Minibinder replacements against a cyanobacterial JAB1/MPN/MOV34 protein

The target is a JAB1/MPN/MOV34 metalloenzyme domain-containing protein from Cyanobacteriota.

Target sequence: MSVFIVQAEQLRQMQSVAEQSYPAECCGLLVGELQRQGEAETKVLLEVWEMRNAWETAFTNGSLPDLVLSTGQHLAKTERYWIDPKDLLTAQRTARDRGLTILGVYHSHPNHPAIPSECDRTLAWAEYSYIIVSVQQGVAEAVRCWSLDENHQFQEEEMRFA

Starting binder sequence: SSEREARQAERLYRRIVRFARRGELGLLAHLAGLAVGRFYGVLKRAIREVLRESDDPEVKRRVRAVLESLAEDDEDFKEFVVEVAR

Structure prediction before any mutation:
Amino acid sequence: MSVFIVQAEQLRQMQSVAEQSYPAECCGLLVGELQRQGEAETKVLLEVWEMRNAWETAFTNGSLPDLVLSTGQHLAKTERYWIDPKDLLTAQRTARDRGLTILGVYHSHPNHPAIPSECDRTLAWAEYSYIIVSVQQGVAEAVRCWSLDENHQFQEEEMRFA
Amino acid sequence: SSEREARQAERLYRRIVRFARRGELGLLAHLAGLAVGRFYGVLKRAIREVLRESDDPEVKRRVRAVLESLAEDDEDFKEFVVEVAR
Repeated sequence: MSVFIVQAEQLRQMQSVAEQSYPAECCGLLVGELQRQGEAETKVLLEVWEMRNAWETAFTNGSLPDLVLSTGQHLAKTERYWIDPKDLLTAQRTARDRGLTILGVYHSHPNHPAIPSECDRTLAWAEYSYIIVSVQQGVAEAVRCWSLDENHQFQEEEMRFA
Repeated sequence: SSEREARQAERLYRRIVRFARRGELGLLAHLAGLAVGRFYGVLKRAIREVLRESDDPEVKRRVRAVLESLAEDDEDFKEFVVEVAR
């Protein structure tokens, strides 16, 4: 009952950021409009906002939550992202002032499939869609969209090209 | 629908209370950043509940510190921080 409408250029933008960030994870916000018809919800992507991946800073400062650290294996920083909560708050205000809605998050998986990790699930917000871009040896490949069900488990969400 | 929003609000409320009580302040700050839009009322109610009912002064101090940090750049949080500082 949920559909995410995207344009090819917006996907290319996310893929370009993902390739430029390789071997580190990139991240950013999906900004646009919510459209509802009964119980059906359609998200229409209008803008892609690149966000700073604060993982390395937060890890070095010891400011990452224990739960986030405990759900991740001791993976290299190239397999993790973190958006600073103050950056999220600022983005929410900016979107609201422009009459837009934050629809979700995108991030990349360098050398891994476009499938959410347990850390991704821990951080996930039920209303958001999560686009994951797989980048294999510096080349963007699969792009998949995910959202949480009522049990806080990721289910693949249909993307349609506008 | 309002039923979907009610379920999401309840899930958000329970997560905020759980993380605040457990001292998971980075996750609390993350959820607060996500909630400011449509679920700001839920966030405020959850925080009030934790601060009113917690017997642990360290939990209270840490939760307030998270709110104060977020409020540096947000007038809505500044007003809320004043409210809960009493």

All structures and binding outcomes here are computed, not measured.

1. Predicted binding for the A29→E mutant is far weaker than for the running best, here the starting design. A29, in binder helix 2, rests against target P85, and the mutant has no reliable modelled placement. A long, charged side chain probably fits poorly against that nonpolar ring.

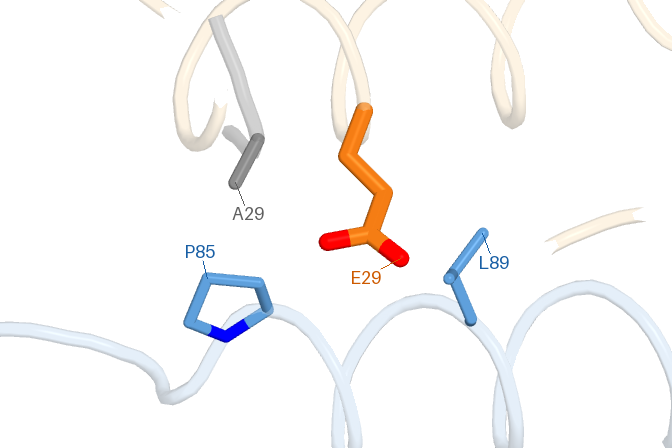
A29→E near target P85 and L89, with the old side chain gray, the new one orange and target residues blue. In every panel, a dashed line is a polar contact in that particular model; the text follows the consensus of the predictions, so the two can differ.

2. The R15→S, A29→V double mutant is computed to bind much less strongly than the running best. R15, in helix 1, hydrogen-bonds to the backbone of target T122 and A124. Serine may fall short of them, and valine may crowd target P85, but the mutant's position is uncertain and neither replacement can be blamed alone.

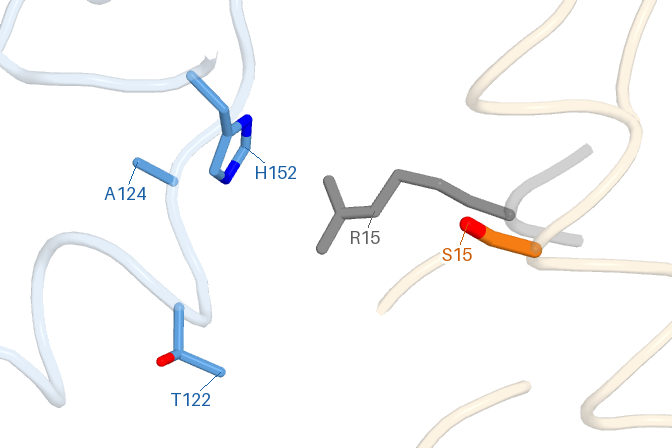
R15→S with target T122, A124 and H152.

3. With Q8→E and D74→L in place, the binder is predicted to bind far worse. Q8, in helix 1, lies against target E127, while loop residue D74 contacts target L89 and forms a salt bridge with R93. No dependable complex emerges. Repulsion from E127, loss of the bridge, or both could be responsible.

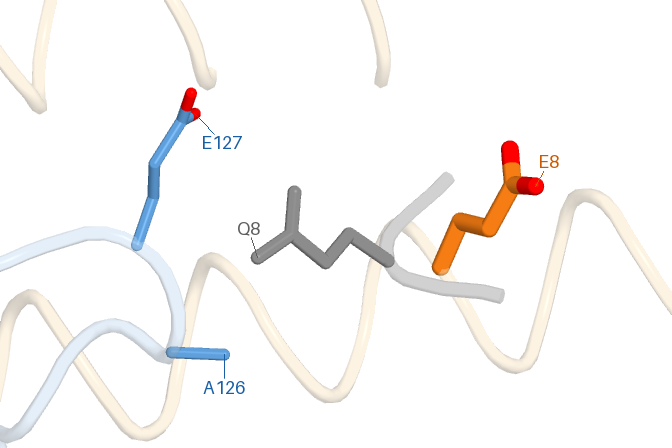
Q8→E, laid onto the earlier design's pose, with target A126 and E127.

4. The binder with S69→T is expected to bind about as avidly as the running best. Both side chains at this helix 4 position only graze target K86. Binder D73 gains a salt bridge to K86 without evident benefit, and the replacement is not kept.

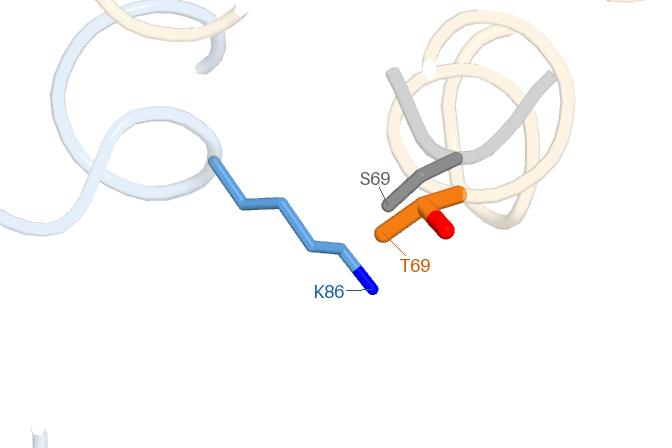
S69→T beside target K86.

5. The E5→A mutant's modelled binding roughly parallels that of the running best. E5, in helix 1, forms a salt bridge with target R36, whereas alanine makes no lasting contact. The bridge appears dispensable, as exposed ion pairs often are. E5 stays.

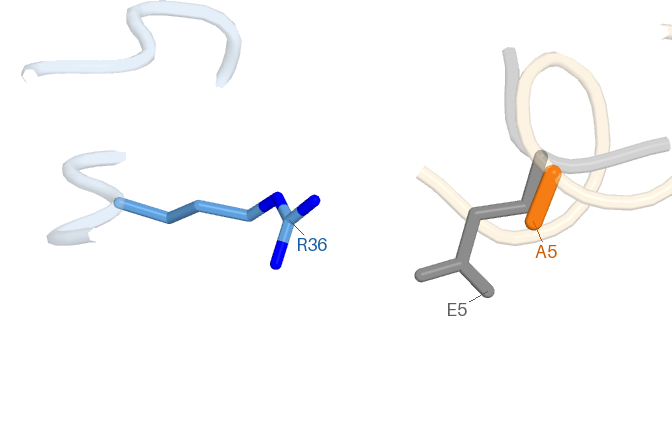
E5→A with target R36.

6. Predicted binding strength for L70→V is far lower than for the running best. L70 reaches from helix 4 to target P85 and L89. The mutant cannot be placed with confidence; valine, shorter and less suited to a helix, may fail to cover this hydrophobic patch.

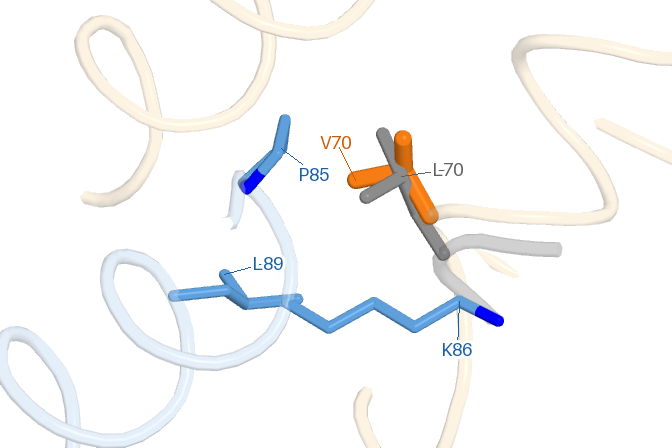
L70→V with target P85, K86 and L89.

7. The V36→I mutant is computed to bind less strongly than the running best. V36, in helix 2, sits against target L89. Isoleucine adds just one carbon, so space may be tight, although no trustworthy bound structure confirms this.

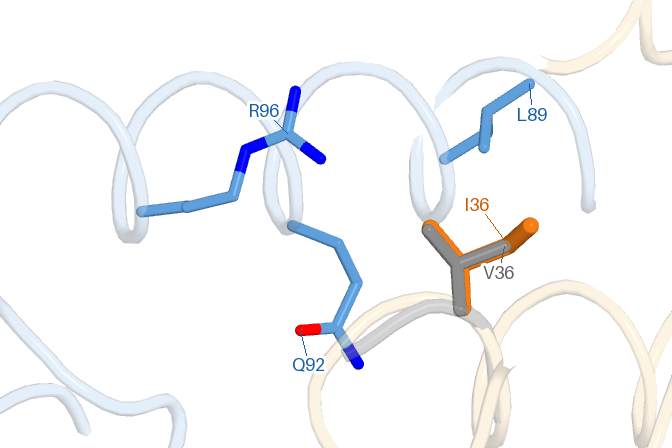
V36→I near target L89, Q92 and R96.

8. With A29→H in place, the binder is predicted to bind worse. Its arrangement on the target is unresolved. Histidine, like glutamate, is much larger than the alanine that meets target P85, suggesting that size matters even without a negative charge.

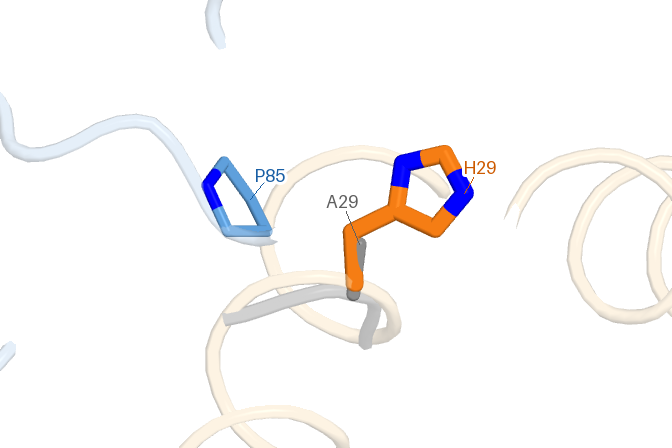
A29→H beside target P85.

9. The binder with L27→T and L34→Y is expected to bind about as avidly as the running best. In helix 2, L27 contacts target P65 and L67, whereas threonine only brushes P65 and D66. Y34 keeps leucine's contacts with target Q92, W125 and Y128, loses L88, and gains packing and a hydrogen bond with E127. Target W125 gains binder H30 but loses L12 and F39, and binder E5 loses its salt bridge. Gains and losses may cancel, and neither replacement is kept.

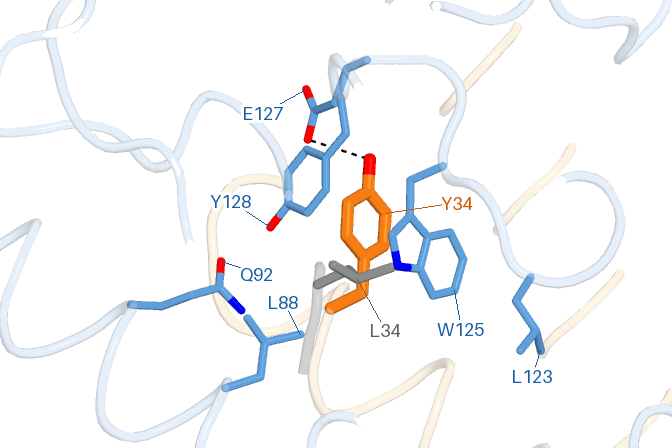
L34→Y among target L88, Q92, L123, W125, E127 and Y128.

10. The E24→V mutant's modelled binding falls far short of the running best. Loop residue E24 only skims target D66 and L67, and the mutant has no well-defined placement. These contacts do not explain the loss.

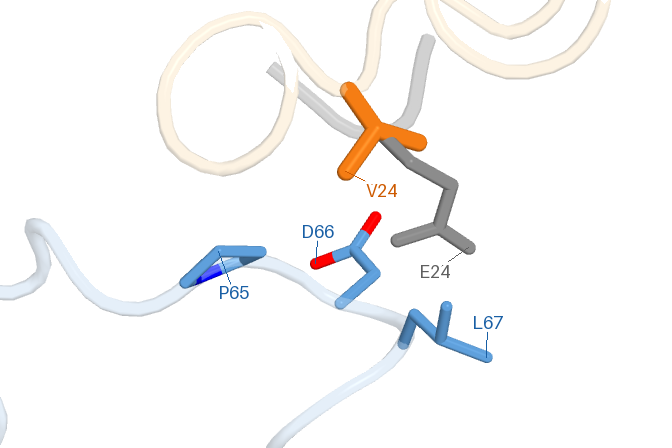
E24→V near target P65, D66 and L67.

11. Predicted binding strength for A29→L is lower than for the running best. Again the bound arrangement is uncertain. Since even a hydrophobic substitute for alanine fares worse, limited room against target P85 is the simplest reading of all the mutants at this position.

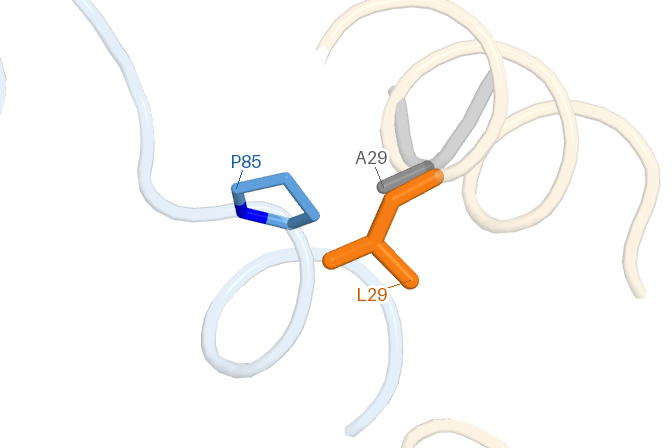
A29→L beside target P85.

12. The E72→R mutant is computed to bind less strongly than the running best. E72, in helix 4, forms a salt bridge with target K86. Reversing the charge presumably turns attraction into repulsion, though the mutant complex is too uncertain to show it.

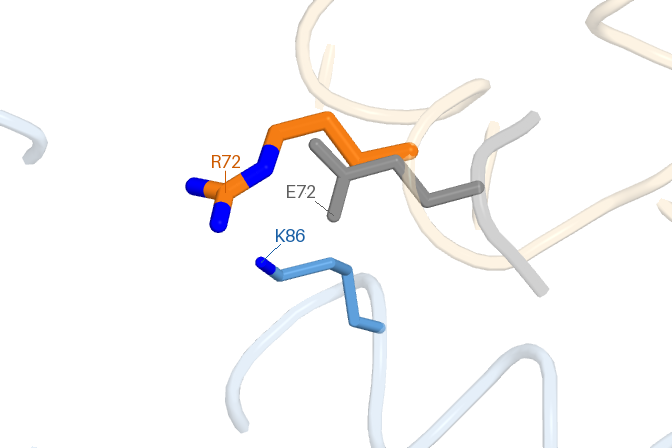
E72→R with target K86.

13. With G33→A in place, the binder is predicted to bind better, and it becomes the running best. G33, in helix 2, makes only glancing contact with target P85, L88, L89 and Q92. Alanine settles against L88 and L89, and its backbone hydrogen-bonds to Q92. The methyl group probably fills a small gap and steadies the helix, outweighing the lost hydrogen bond between binder H30 and the backbone of target L123.

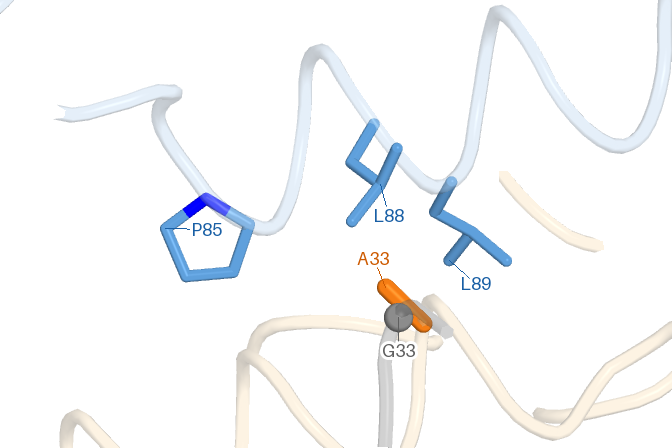
G33→A with target P85, L88 and L89.

14. The binder with H30→L is expected to bind about as avidly as the running best. Leucine preserves this helix 2 position's contact with target W82 and adds one with L123. Nonpolar bulk seems acceptable here but brings no clear advantage, so H30 stays.

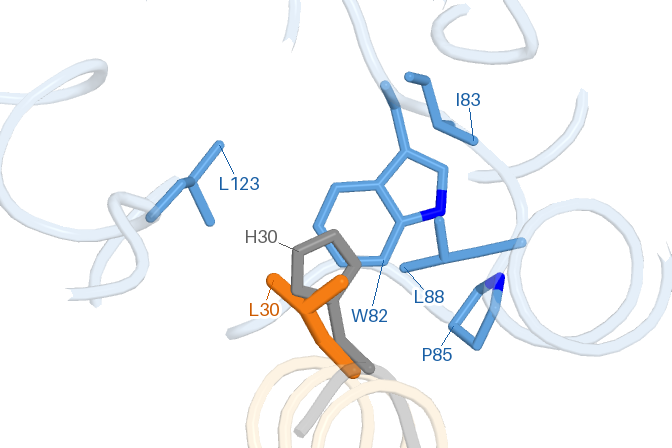
H30→L among target W82, I83, P85, L88 and L123.

15. The F39→Y mutant outperforms the running best in modelled binding and is carried forward. F39, in the loop after helix 2, leans on target E127. Tyrosine contacts both W125 and E127 and hydrogen-bonds to the latter. The gain likely comes from keeping an aromatic ring while offering the glutamate a hydroxyl partner.

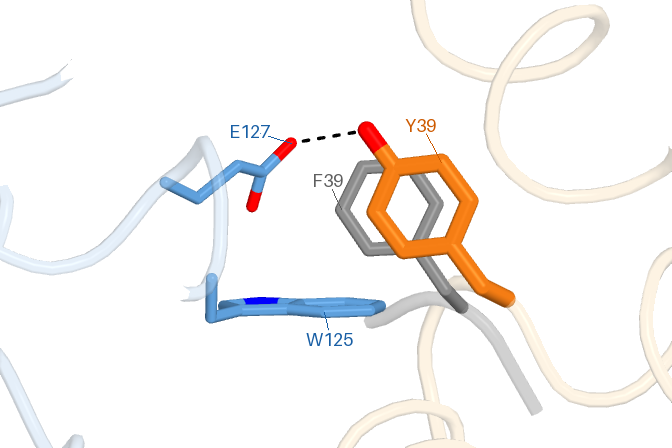
F39→Y with target W125 and E127.

16. Predicted binding strength for D73→T is higher than for the running best, and the replacement is kept. D73, in helix 4, has a salt bridge to target K86 and a hydrogen bond from its own backbone to target R93; threonine merely grazes target T90. Elsewhere, binder H30 regains its hydrogen bond and packing with target L123, while binder R11 loses packing against target E150. The local contacts do not explain the gain, which may reflect a small shift in how the binder sits.

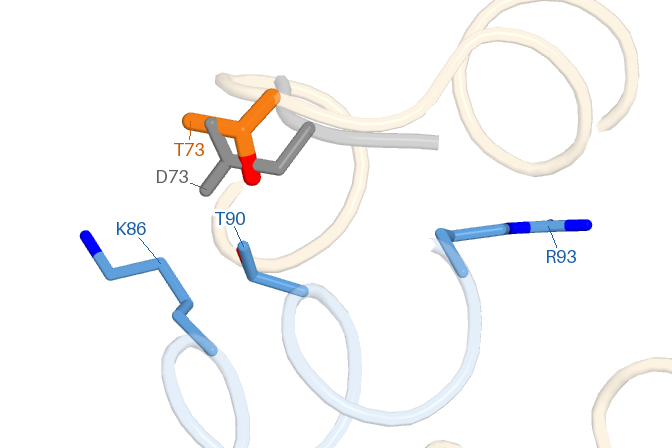
D73→T near target K86, T90 and R93.

17. The E10→R, Y40→R double mutant is computed to bind more strongly than the running best, and both replacements are kept. Neither position, in helices 1 and 3 respectively, holds a target contact before or after. Binder Q8 gains contact with target A126, binder R11 with target H152, and binder S69 hydrogen-bonds to target K86. Binder A33, V36 and D76 lose contacts with target L88, L89 and R93, respectively. The effect appears indirect, perhaps through overall charge or helix packing, and neither replacement can be credited alone.

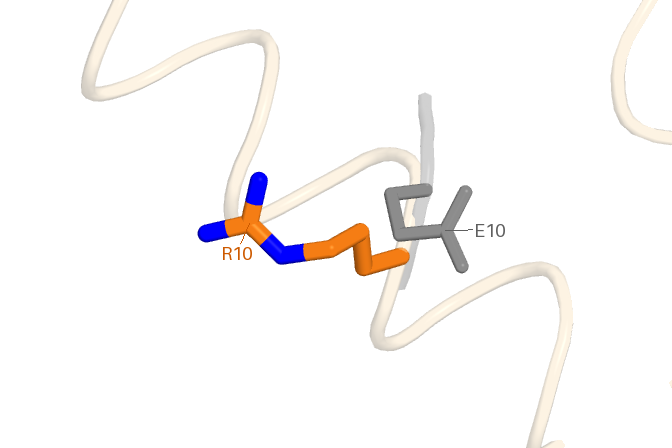
E10→R, with no target residue close enough to be drawn.

The overall best design carries E10→R, G33→A, F39→Y, Y40→R and D73→T. It is predicted to bind far better than the starting design, with a confidently modelled interface.

Final binder sequence: SSEREARQARRLYRRIVRFARRGELGLLAHLAALAVGRYRGVLKRAIREVLRESDDPEVKRRVRAVLESLAETDEDFKEFVVEVAR

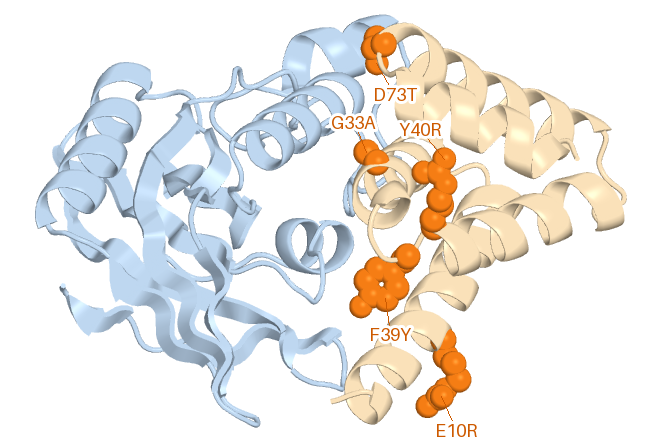
The whole final complex, with the target pale blue, the binder pale orange and side chains that differ from the start as orange spheres.

The predictions favor closely fitted nonpolar side chains over target P85, L88 and L89: alanine at binder positions 29 and 33 and leucine at 70, supported by L34 and the untested F77. Binder position 30 accepts histidine or leucine. Target W125 is covered by binder L12, L31, L34 and Y39, with tyrosine preferred over phenylalanine at 39, probably for its hydrogen bond to target E127.

Around this core, the predictions favor glutamate over arginine at binder position 72, near target K86, and threonine over aspartate at 73. Binder R15 and D74 seem worth retaining, and R10 and R40 worth including together, though all four are tested only in double mutants. The predictions argue against enlarging binder A29 or V36, shortening L70, reversing the charge of E72, or replacing E24 with valine.